Nanobody substitutions against a mycobacterial deazaflavin-dependent oxidoreductase

The target is a deazaflavin-dependent oxidoreductase of the nitroreductase family, from an unclassified Mycobacterium; the sequence may be one domain of it. The binder is a 119-residue nanobody. All structures and binding outcomes here are computed, and none is measured.

Target sequence: MAGSKYWYTALLRHTGRRSGKSYATPLMAMRVRDGFLIALPYGTNVDWLRNVQVAGRASLQLRGQTYEVADPVIVDPATALPQLSATMRNAIRWLGVKNYLKLRRASTAITSAPGFPFDSA

Starting nanobody: QVQLVESGGGLVQPGGSLRLSCAASGSISSFFEVGWYRQAPGEQRESVASMFGDGSADYADSVKGRFTISRDNAKNTVALQMNSLKPEDTAVYYCHATRVRGGRFHQYWGQGTQVTVSS

The predicted pose of the binder on its target:
């Protein structure tokens, strides 16, 4: 209960690296000072993560707000724990996931607006 | 295995109301988050409303003040009351739930229910 309070389901929007199409993937995210920490419960070999790594950026909807995010870095709990408060570290331990994606916030939050076009880049 | 079944979709005129319901086969008090997503033709899926274990709720800005999420733990149901409906709300609506267990993040999706708002 207390350990869960920093985690939220967020919606990550990303572009398929082969198809060029837009996808949206729900995942667990925690707000951190300069961006977001995203849990990787199924490891690092998943399509959405590869799409984000190739593009270097994505869009994240969290708690009703949409953020542009960039600079994906895969981190482990040891790396993530030294950067976080004690209560946030407890939340990470509560979740029990080994690997995390760090994403930097690239812009001020924008209300969710439809209309990012589906274009092959 | 948790199953989610939506009901309550349909055709409604602008300004009308619909109430969506999502029945779960397991206890919803054990879910980390329950909520509603929607996807309109040609658009990406978006989060509409979410409710967490502490009873707090979040809404997309486009639906705030018009939609209300609620849950009934005794009946294992989650509802979305949709008022003042607009043509822009036309979409397939999906019930979604998450559970965190043993270091795993488990997701469950309903089949979707069509909501059509047209004159």
């Amino acid at each position: 209960m207390a350990g869960s309070k920093y985690w939220y389901t967020a919606l990550l929007r990303h572009t398929g690296r082969r198809s060029g199409k837009s996808y949206a993937t729900p995942l667990m995210a925690m707000r951190v000072r300069d961006g977001f920490l995203i849990a990787l419960p199924y490891g690092t070999n998943v399509d959405w993560l590869r799409n984000v790594q190739v593009a270097g950026r994505a869009s994240l909807q969290l708690r009703g707000q949409t953020y542009e995010v960039a600079d994906p870095v895969i981190v482990d709990p040891a790396t993530a724990l030294p950067q976080l408060s004690a209560t946030m570290r407890n939340a990470i331990r509560w979740l029990g996931v080994k690997n995390y994606l760090k994403l930097r916030r690239a812009s001020t939050a924008i209300t969710s607006a439809p209309g990012f076009p589906f274009d092959s880049a | 295995q948790v199953q989610l079944v939506e009901s309550g979709g349909g055709l409604v005129q602008p300004g009308g109301s619909l109430r969506l319901s999502c029945a779960a086969s397991g206890s919803i008090s054990s879910f980390f988050e329950v909520g509603w997503y929607r996807q309109a033709p040609g658009e990406q899926r978006e989060s509409v409303a979410s409710m967490f274990g502490d009873g707090s709720a979040d809404y997309a800005d486009s639906v705030k003040g018009r939609f209300t999420i609620s849950r009934d733990n005794a009946k294992n149901t989650v509802a979305l009351q949709m008022n003042s409906l607009k043509p822009e709300d036309t979409a397939v609506y999906y019930c979604h739930a998450t559970r965190v267990r043993g270091g795993r993040f488990h997701q469950y999706w309903g089949q979707g229910t069509q909501v059509t708002v047209s004159s």

The site spans target strands carrying Y8, T9, P26 and M28, helices carrying S4, W94 and L95, and loops carrying W7, P41, Y42 and R63. The nanobody meets it with its framework and its binding loops, CDR1, CDR2 and CDR3. Numbering is sequential along each chain, with no antibody scheme. Every substitution is in the nanobody, and each step is made from, and compared with, the best design so far.

Step 1. Assuming a variant with T to D at position 98 were built, would it beat the starting design at binding the target? Result: Probably not; it is predicted to fall far short. In CDR3, T98 only grazes target T9, and the aspartate variant has no reliable modelled placement. A negative charge may be costly in this spot. The substitution is dropped.

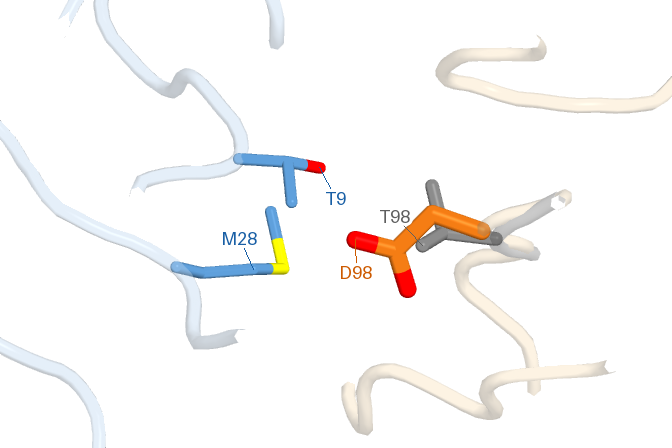
T to D at 98, laid onto the earlier design's pose near target T9 and M28, with the old side chain gray, the new one orange and target residues blue. Dashes in these pictures mark polar contacts in a single prediction; only those that persist from model to model count as bonds in the text.

Step 2. Do D to I at position 58 and F to D at position 105 reduce binding? Result: Yes, predicted binding drops sharply. D58 in CDR2 forms a salt bridge with target R63, while F105 in CDR3 rests against target L27, M28 and P41. The pair removes a charge partner and puts a charge on a greasy patch, and no convincing complex emerges. Either could be responsible, and neither is kept.

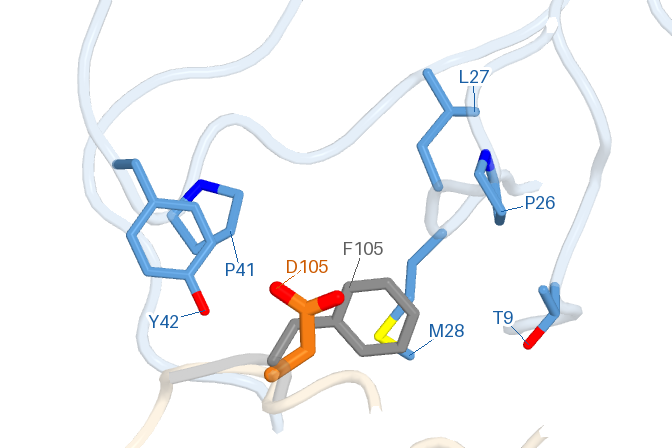
F to D at 105, laid onto the earlier design's pose near target L27, M28, P41 and Y42.

Step 3. Is F to V at position 32, with D to Y at position 58, an upgrade? Result: No, it is a large predicted downgrade. F32 in CDR1 lies against target S4, W7, Y8 and M28. Valine has less reach, and tyrosine cannot form the salt bridge to target R63. The variant's placement is uncertain and the two effects cannot be separated. Both are discarded.

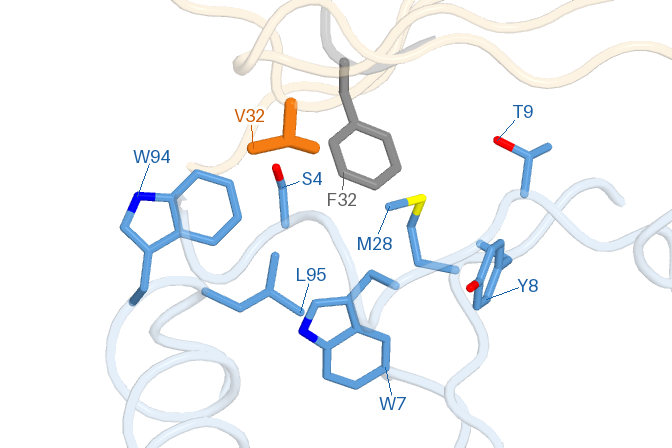
F to V at 32, with target S4, W7, Y8 and M28.

Step 4. Would a variant with T to V at position 98 and V to F at position 100 beat the best design so far? Result: Probably not; it is expected to bind far less well. The first substitution removes a hydroxyl near target T9. The second enlarges a CDR3 side chain that sits against target M28, W94 and L95. No dependable pose shows which matters, and both are dropped.

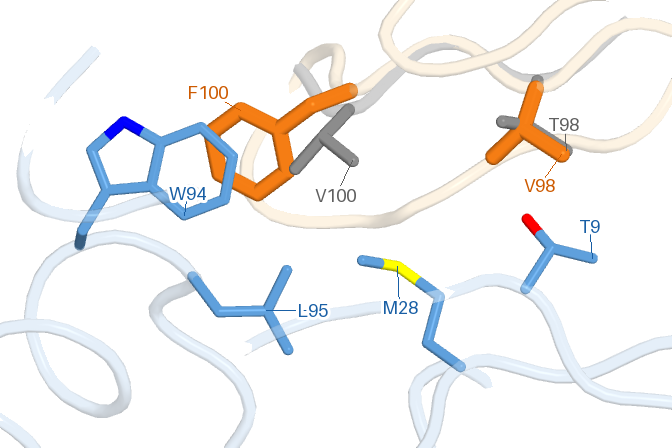
T to V at 98 and V to F at 100, laid onto the earlier design's pose near target T9, M28, W94 and L95.

Step 5. Do V to F at position 100 and R to W at position 104 reduce binding? Result: No, predicted binding holds. F100 keeps target M28 and L95 but trades W94 for V97. In CDR3, R104 only brushes target P41 and Y42, whereas W104 settles against Y42. Phenylalanine is tolerated in this pairing, which casts suspicion on V98 in step 4 without proving it. Neither is kept.

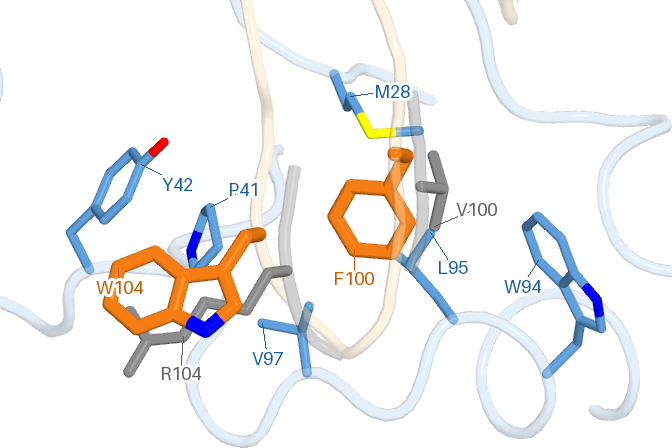
V to F at 100 and R to W at 104, with target M28, Y42, W94, L95 and V97.

Step 6. Is D to W at position 58 an upgrade? Result: No, it is a steep predicted downgrade, with no trustworthy pose. This substitution alone is enough to do the damage, probably because a bulky neutral ring cannot replace the carboxylate paired with target R63. The same lost charge could contribute in steps 2 and 3. D58 stays.

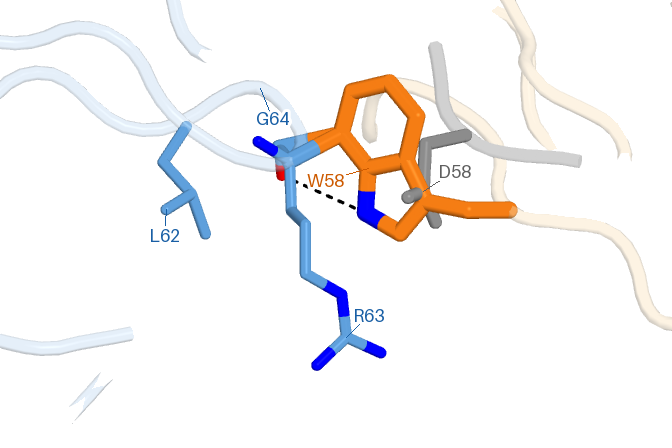
D to W at 58, with target L62, R63 and G64.

Step 7. If a variant with E to N at position 33 were built, would it outbind the best design so far? Result: Probably not; it is predicted to fall well short. E33 in CDR1 leans on target T9. Asparagine is shorter and uncharged, and the variant finds no clear placement. The modest original contact does not explain so large a loss. E33 stays.

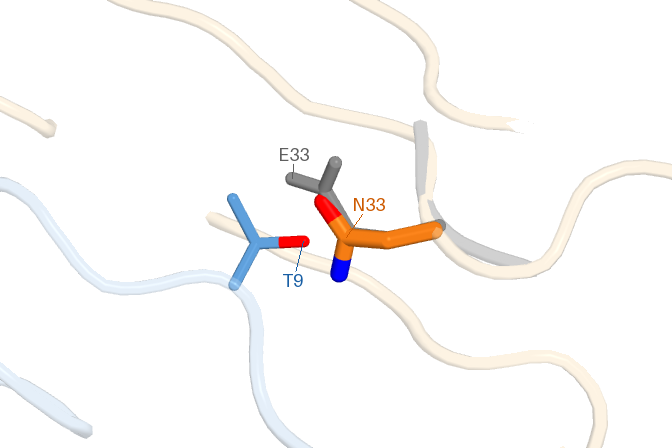
N in place of E at 33, beside target T9.

Step 8. Does E to L at position 33 reduce binding? Result: Yes, it greatly reduces predicted binding, and the pose is unresolved. With both a polar and a greasy replacement faring badly, glutamate's charge or reach near target T9 seems to matter. Leucine is dropped.

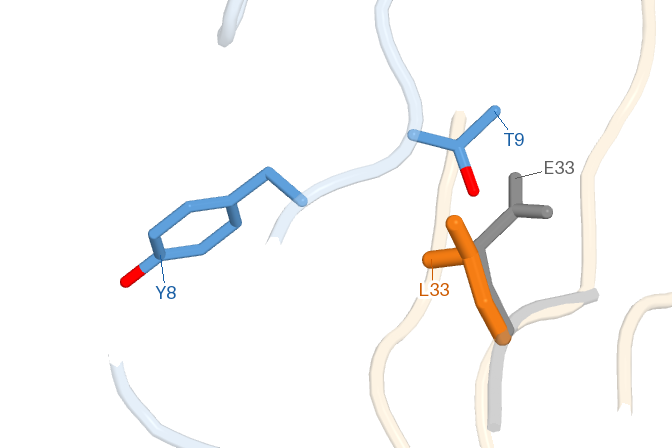
E to L at 33, laid onto the earlier design's pose near target Y8 and T9.

Step 9. Is Q to W at position 107 an upgrade? Result: No, it is more of a predicted sidegrade. Q107 in CDR3 touches target P26 and hydrogen bonds to its backbone. Tryptophan gives up that bond but spreads over target T9, P26, L27 and M28, and nanobody T98 closes on target T9. The gains and the loss may cancel. Q107 stays.

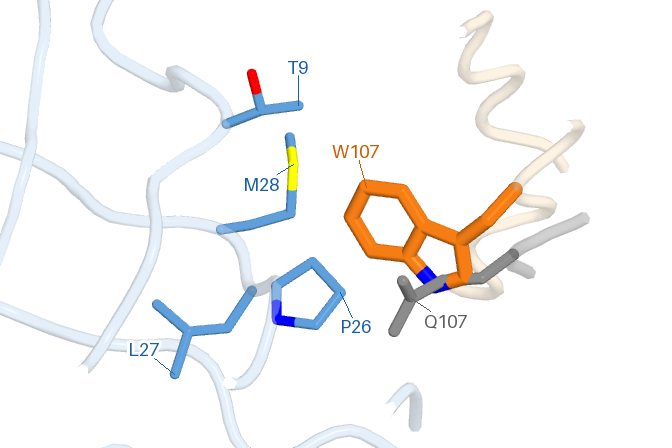
Q to W at 107, with target T9, P26, L27 and M28.

Step 10. Would a variant with R to Y at position 104 beat the best design so far? Result: Probably not; they are predicted to be even. The ring makes fuller contact with target P41 and Y42 than arginine does, and nanobody G103 gains a backbone hydrogen bond with target L95. As in step 5, an aromatic here adds contact without evident benefit. It is not kept.

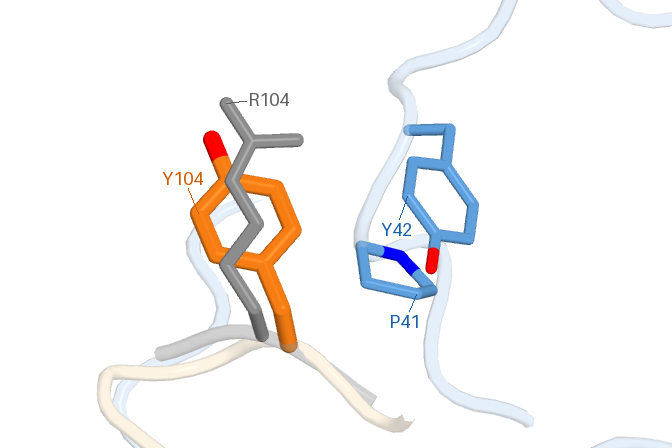
R to Y at 104, with target P41 and Y42.

Step 11. Does F to Q at position 32 reduce binding? Result: No, modelled binding holds. Glutamine loses the ring's contacts with target Y8 and M28 but hydrogen bonds to the backbone of target S4 and W7. Nanobody E33 also bonds to the backbone of target T9, and framework Q44 reaches target Y23. Polar contacts apparently can stand in for the ring. With no net gain, F32 stays.

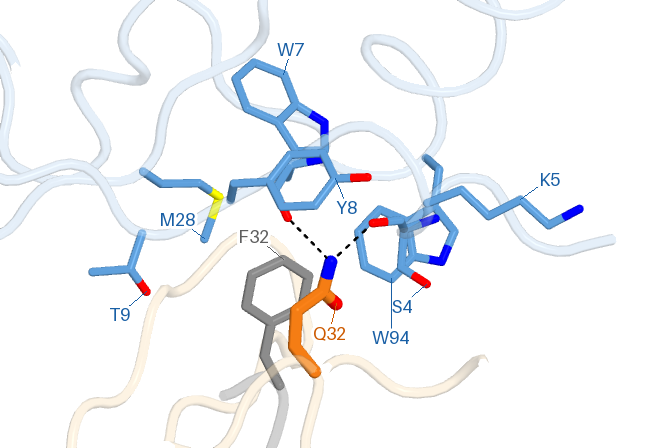
F to Q at 32, with target S4, W7, Y8 and M28.

Step 12. Is H to M at position 96, with F to Y at position 105, an upgrade? Result: No, it is a major predicted downgrade. H96 in CDR3 only skims target T9 and P26, while tyrosine adds a hydroxyl to the ring that faces target L27, M28 and P41. Either a disturbed loop base or a poorly accommodated hydroxyl could explain it, but there is no firm pose to check. Both are dropped.

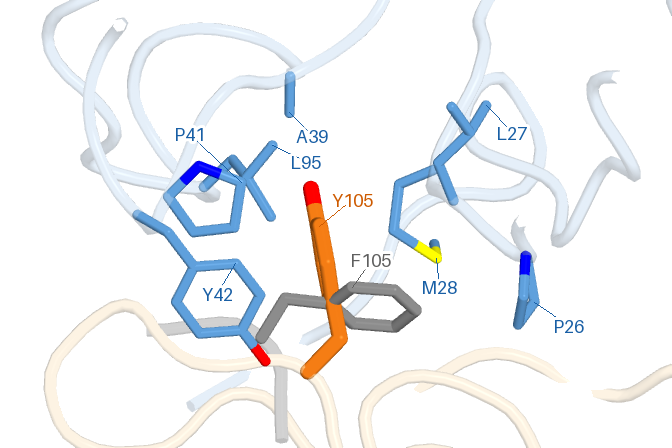
F to Y at 105, with target L27, M28, P41 and Y42.

Step 13. Assuming a variant with G to Y at position 102 were built, would it beat the best design so far? Result: Most likely yes; it is predicted to bind better. G102 in CDR3 has no lasting target contact, and tyrosine merely grazes target L95, so contacts do not explain the gain. Replacing flexible glycine may steady the loop. Y102 is carried forward.

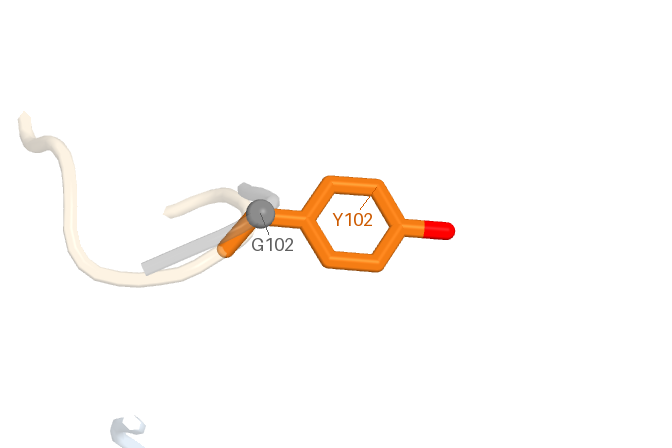
G to Y at 102, with no target residue close enough to be drawn.

Step 14. Do F to R at position 32 and D to W at position 58 reduce binding? Result: Yes, predicted binding falls heavily, and no credible pose remains. Arginine replaces a ring lying against target W7, Y8 and M28, and the salt bridge to target R63 is given up again. Since W58 alone is so damaging in step 6, this says little about R32. Neither is kept.

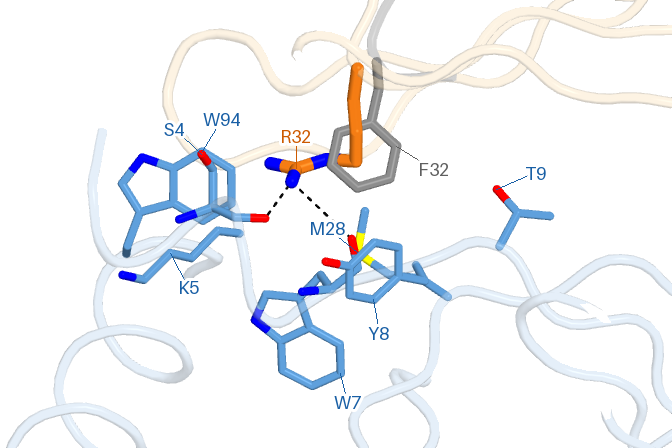
F to R at 32, with target W7, Y8 and M28.

Step 15. Is F to L at position 105 an upgrade? Result: No, it is a predicted downgrade. Leucine keeps target L27 and M28 but loses P26, P41 and the backbone hydrogen bond to target Y42. Framework Q44 also slips off target R13. Being hydrophobic seems insufficient here, and the branched shape may seat the loop less well. Leucine is dropped.

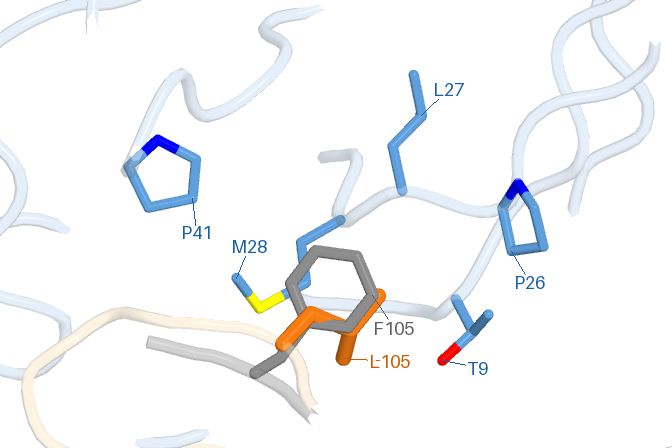
F to L at 105, with target P26, L27, M28 and P41.

Step 16. Would a variant with R to S at position 104 and F to M at position 105 outdo the best design so far? Result: Most likely yes; it is expected to bind better. S104 only brushes target P41. M105 lies on target M28 and, unlike leucine, keeps the backbone bond to target Y42. Nanobody F32 now meets target W94, and nanobody Y102 meets target G96. A small residue beside a flexible one may let the loop settle, though neither can be credited alone. Both are carried forward.

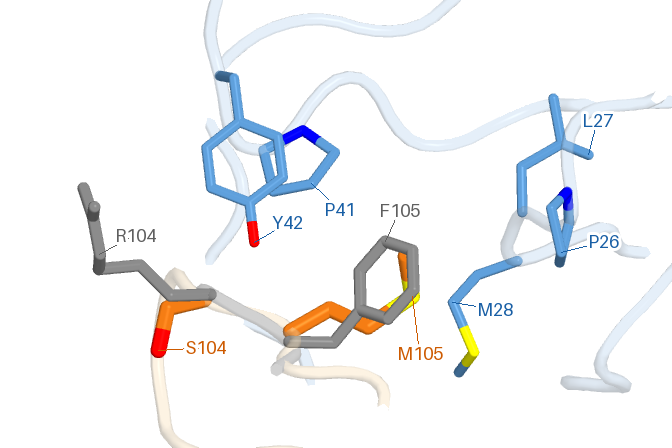
R to S at 104 and F to M at 105, with target M28, P41 and Y42.

Step 17. Does T to G at position 98 reduce binding? Result: Yes, it severely reduces predicted binding, leaving the pose in doubt. T98 only lightly touches target T9 and M28, yet every variant replacing it fares badly. Its hydroxyl and branched shape may help organize CDR3 against the target. T98 stays.

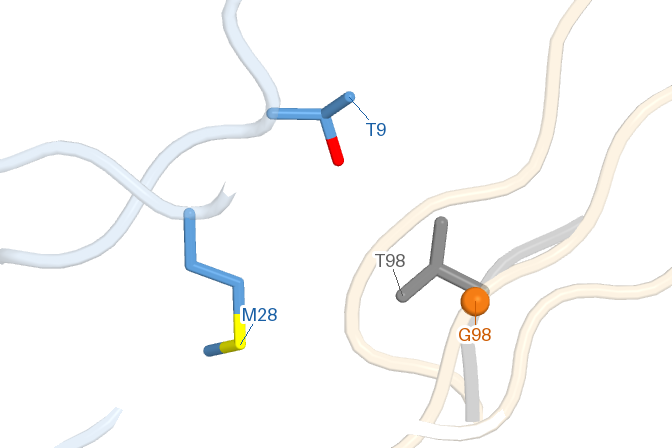
T to G at 98, with target T9 and M28.

Step 18. Is F to Y at position 52 an upgrade? Result: Yes, it is a predicted upgrade. This CDR2 ring still rests on target Y8, and it gains a hydrogen bond to the backbone of target T9, presumably through the added hydroxyl. That seems to outweigh the loss of the bond from nanobody Q107 to the backbone of target P26. Y52 is carried forward.

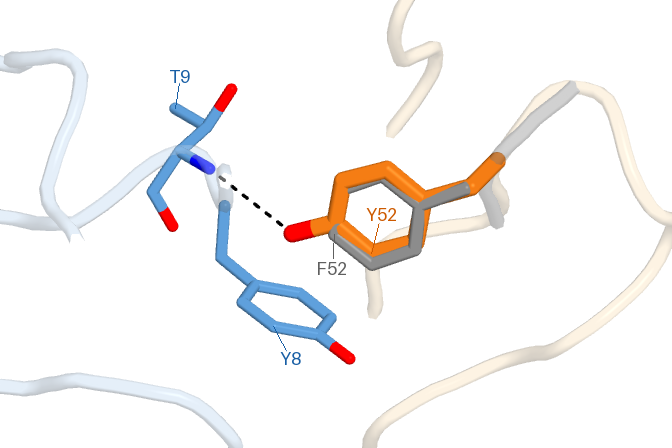
F to Y at 52, with target Y8 and T9.

Step 19. If a variant with Y to I at position 52 and Y to Q at position 102 were built, would it beat the best design so far? Result: Probably not; it is predicted to fall far behind. I52 touches target Y8 but loses the bond to target T9, and Q102 leaves target G96 and only skims L95. Nanobody F32, T98 and M105 lose contacts with target Y8, T9 and P41, respectively. New hydrogen bonds from nanobody E33 to target T9 and nanobody Q44 to target R13 apparently do not compensate. The blame cannot be divided, and both are dropped.

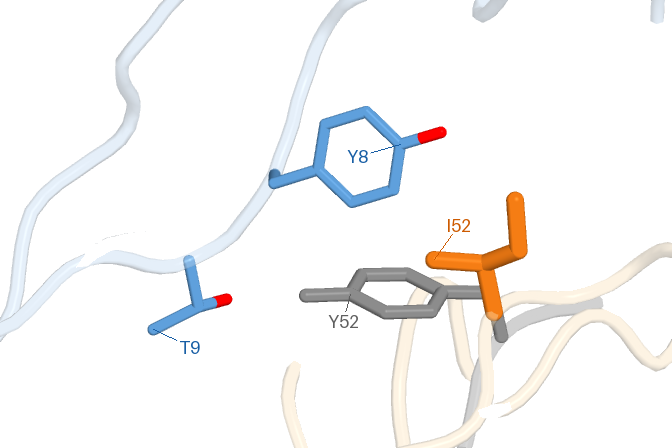
Y to I at 52, with target Y8 and T9.

The best design overall comes from step 18 and carries Y52, Y102, S104 and M105. It is predicted to bind far better than the start, with a confidently modelled interface.

Final nanobody: QVQLVESGGGLVQPGGSLRLSCAASGSISSFFEVGWYRQAPGEQRESVASMYGDGSADYADSVKGRFTISRDNAKNTVALQMNSLKPEDTAVYYCHATRVRYGSMHQYWGQGTQVTVSS

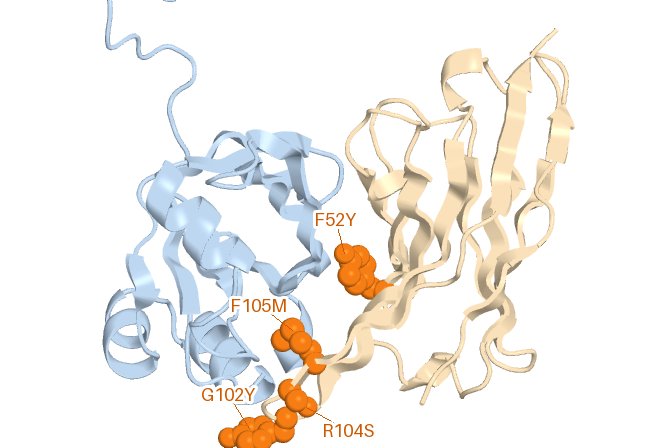
The whole final complex, with the target pale blue, the nanobody pale orange and the side chains that differ from the start as orange spheres.

What does this target want from a binder? The predictions favor an acidic residue at nanobody position 58, opposite target R63. Around target Y8 and T9 they favor E33, T98 and a tyrosine at 52 that offers both a ring and a hydrogen bond. Over target M28, P41, W94 and L95 they favor hydrophobic CDR3 side chains, V100 and M105, with the latter accompanied by S104 and its backbone bonded to target Y42. Tyrosine is preferred to glycine at 102. Nanobody framework residues Y37, Q44 and W109 cover target L11, R13 and P26, but are never varied.

The predictions argue against removing the charge at nanobody position 58, replacing E33 or T98, or putting leucine at 105. Aspartate and tyrosine at 105 are suspect, though tried only in pairs. Glutamine at 32, tyrosine at 104 and tryptophan at 107 are tolerated without predicted gain, so added contact alone is a poor guide to a better design.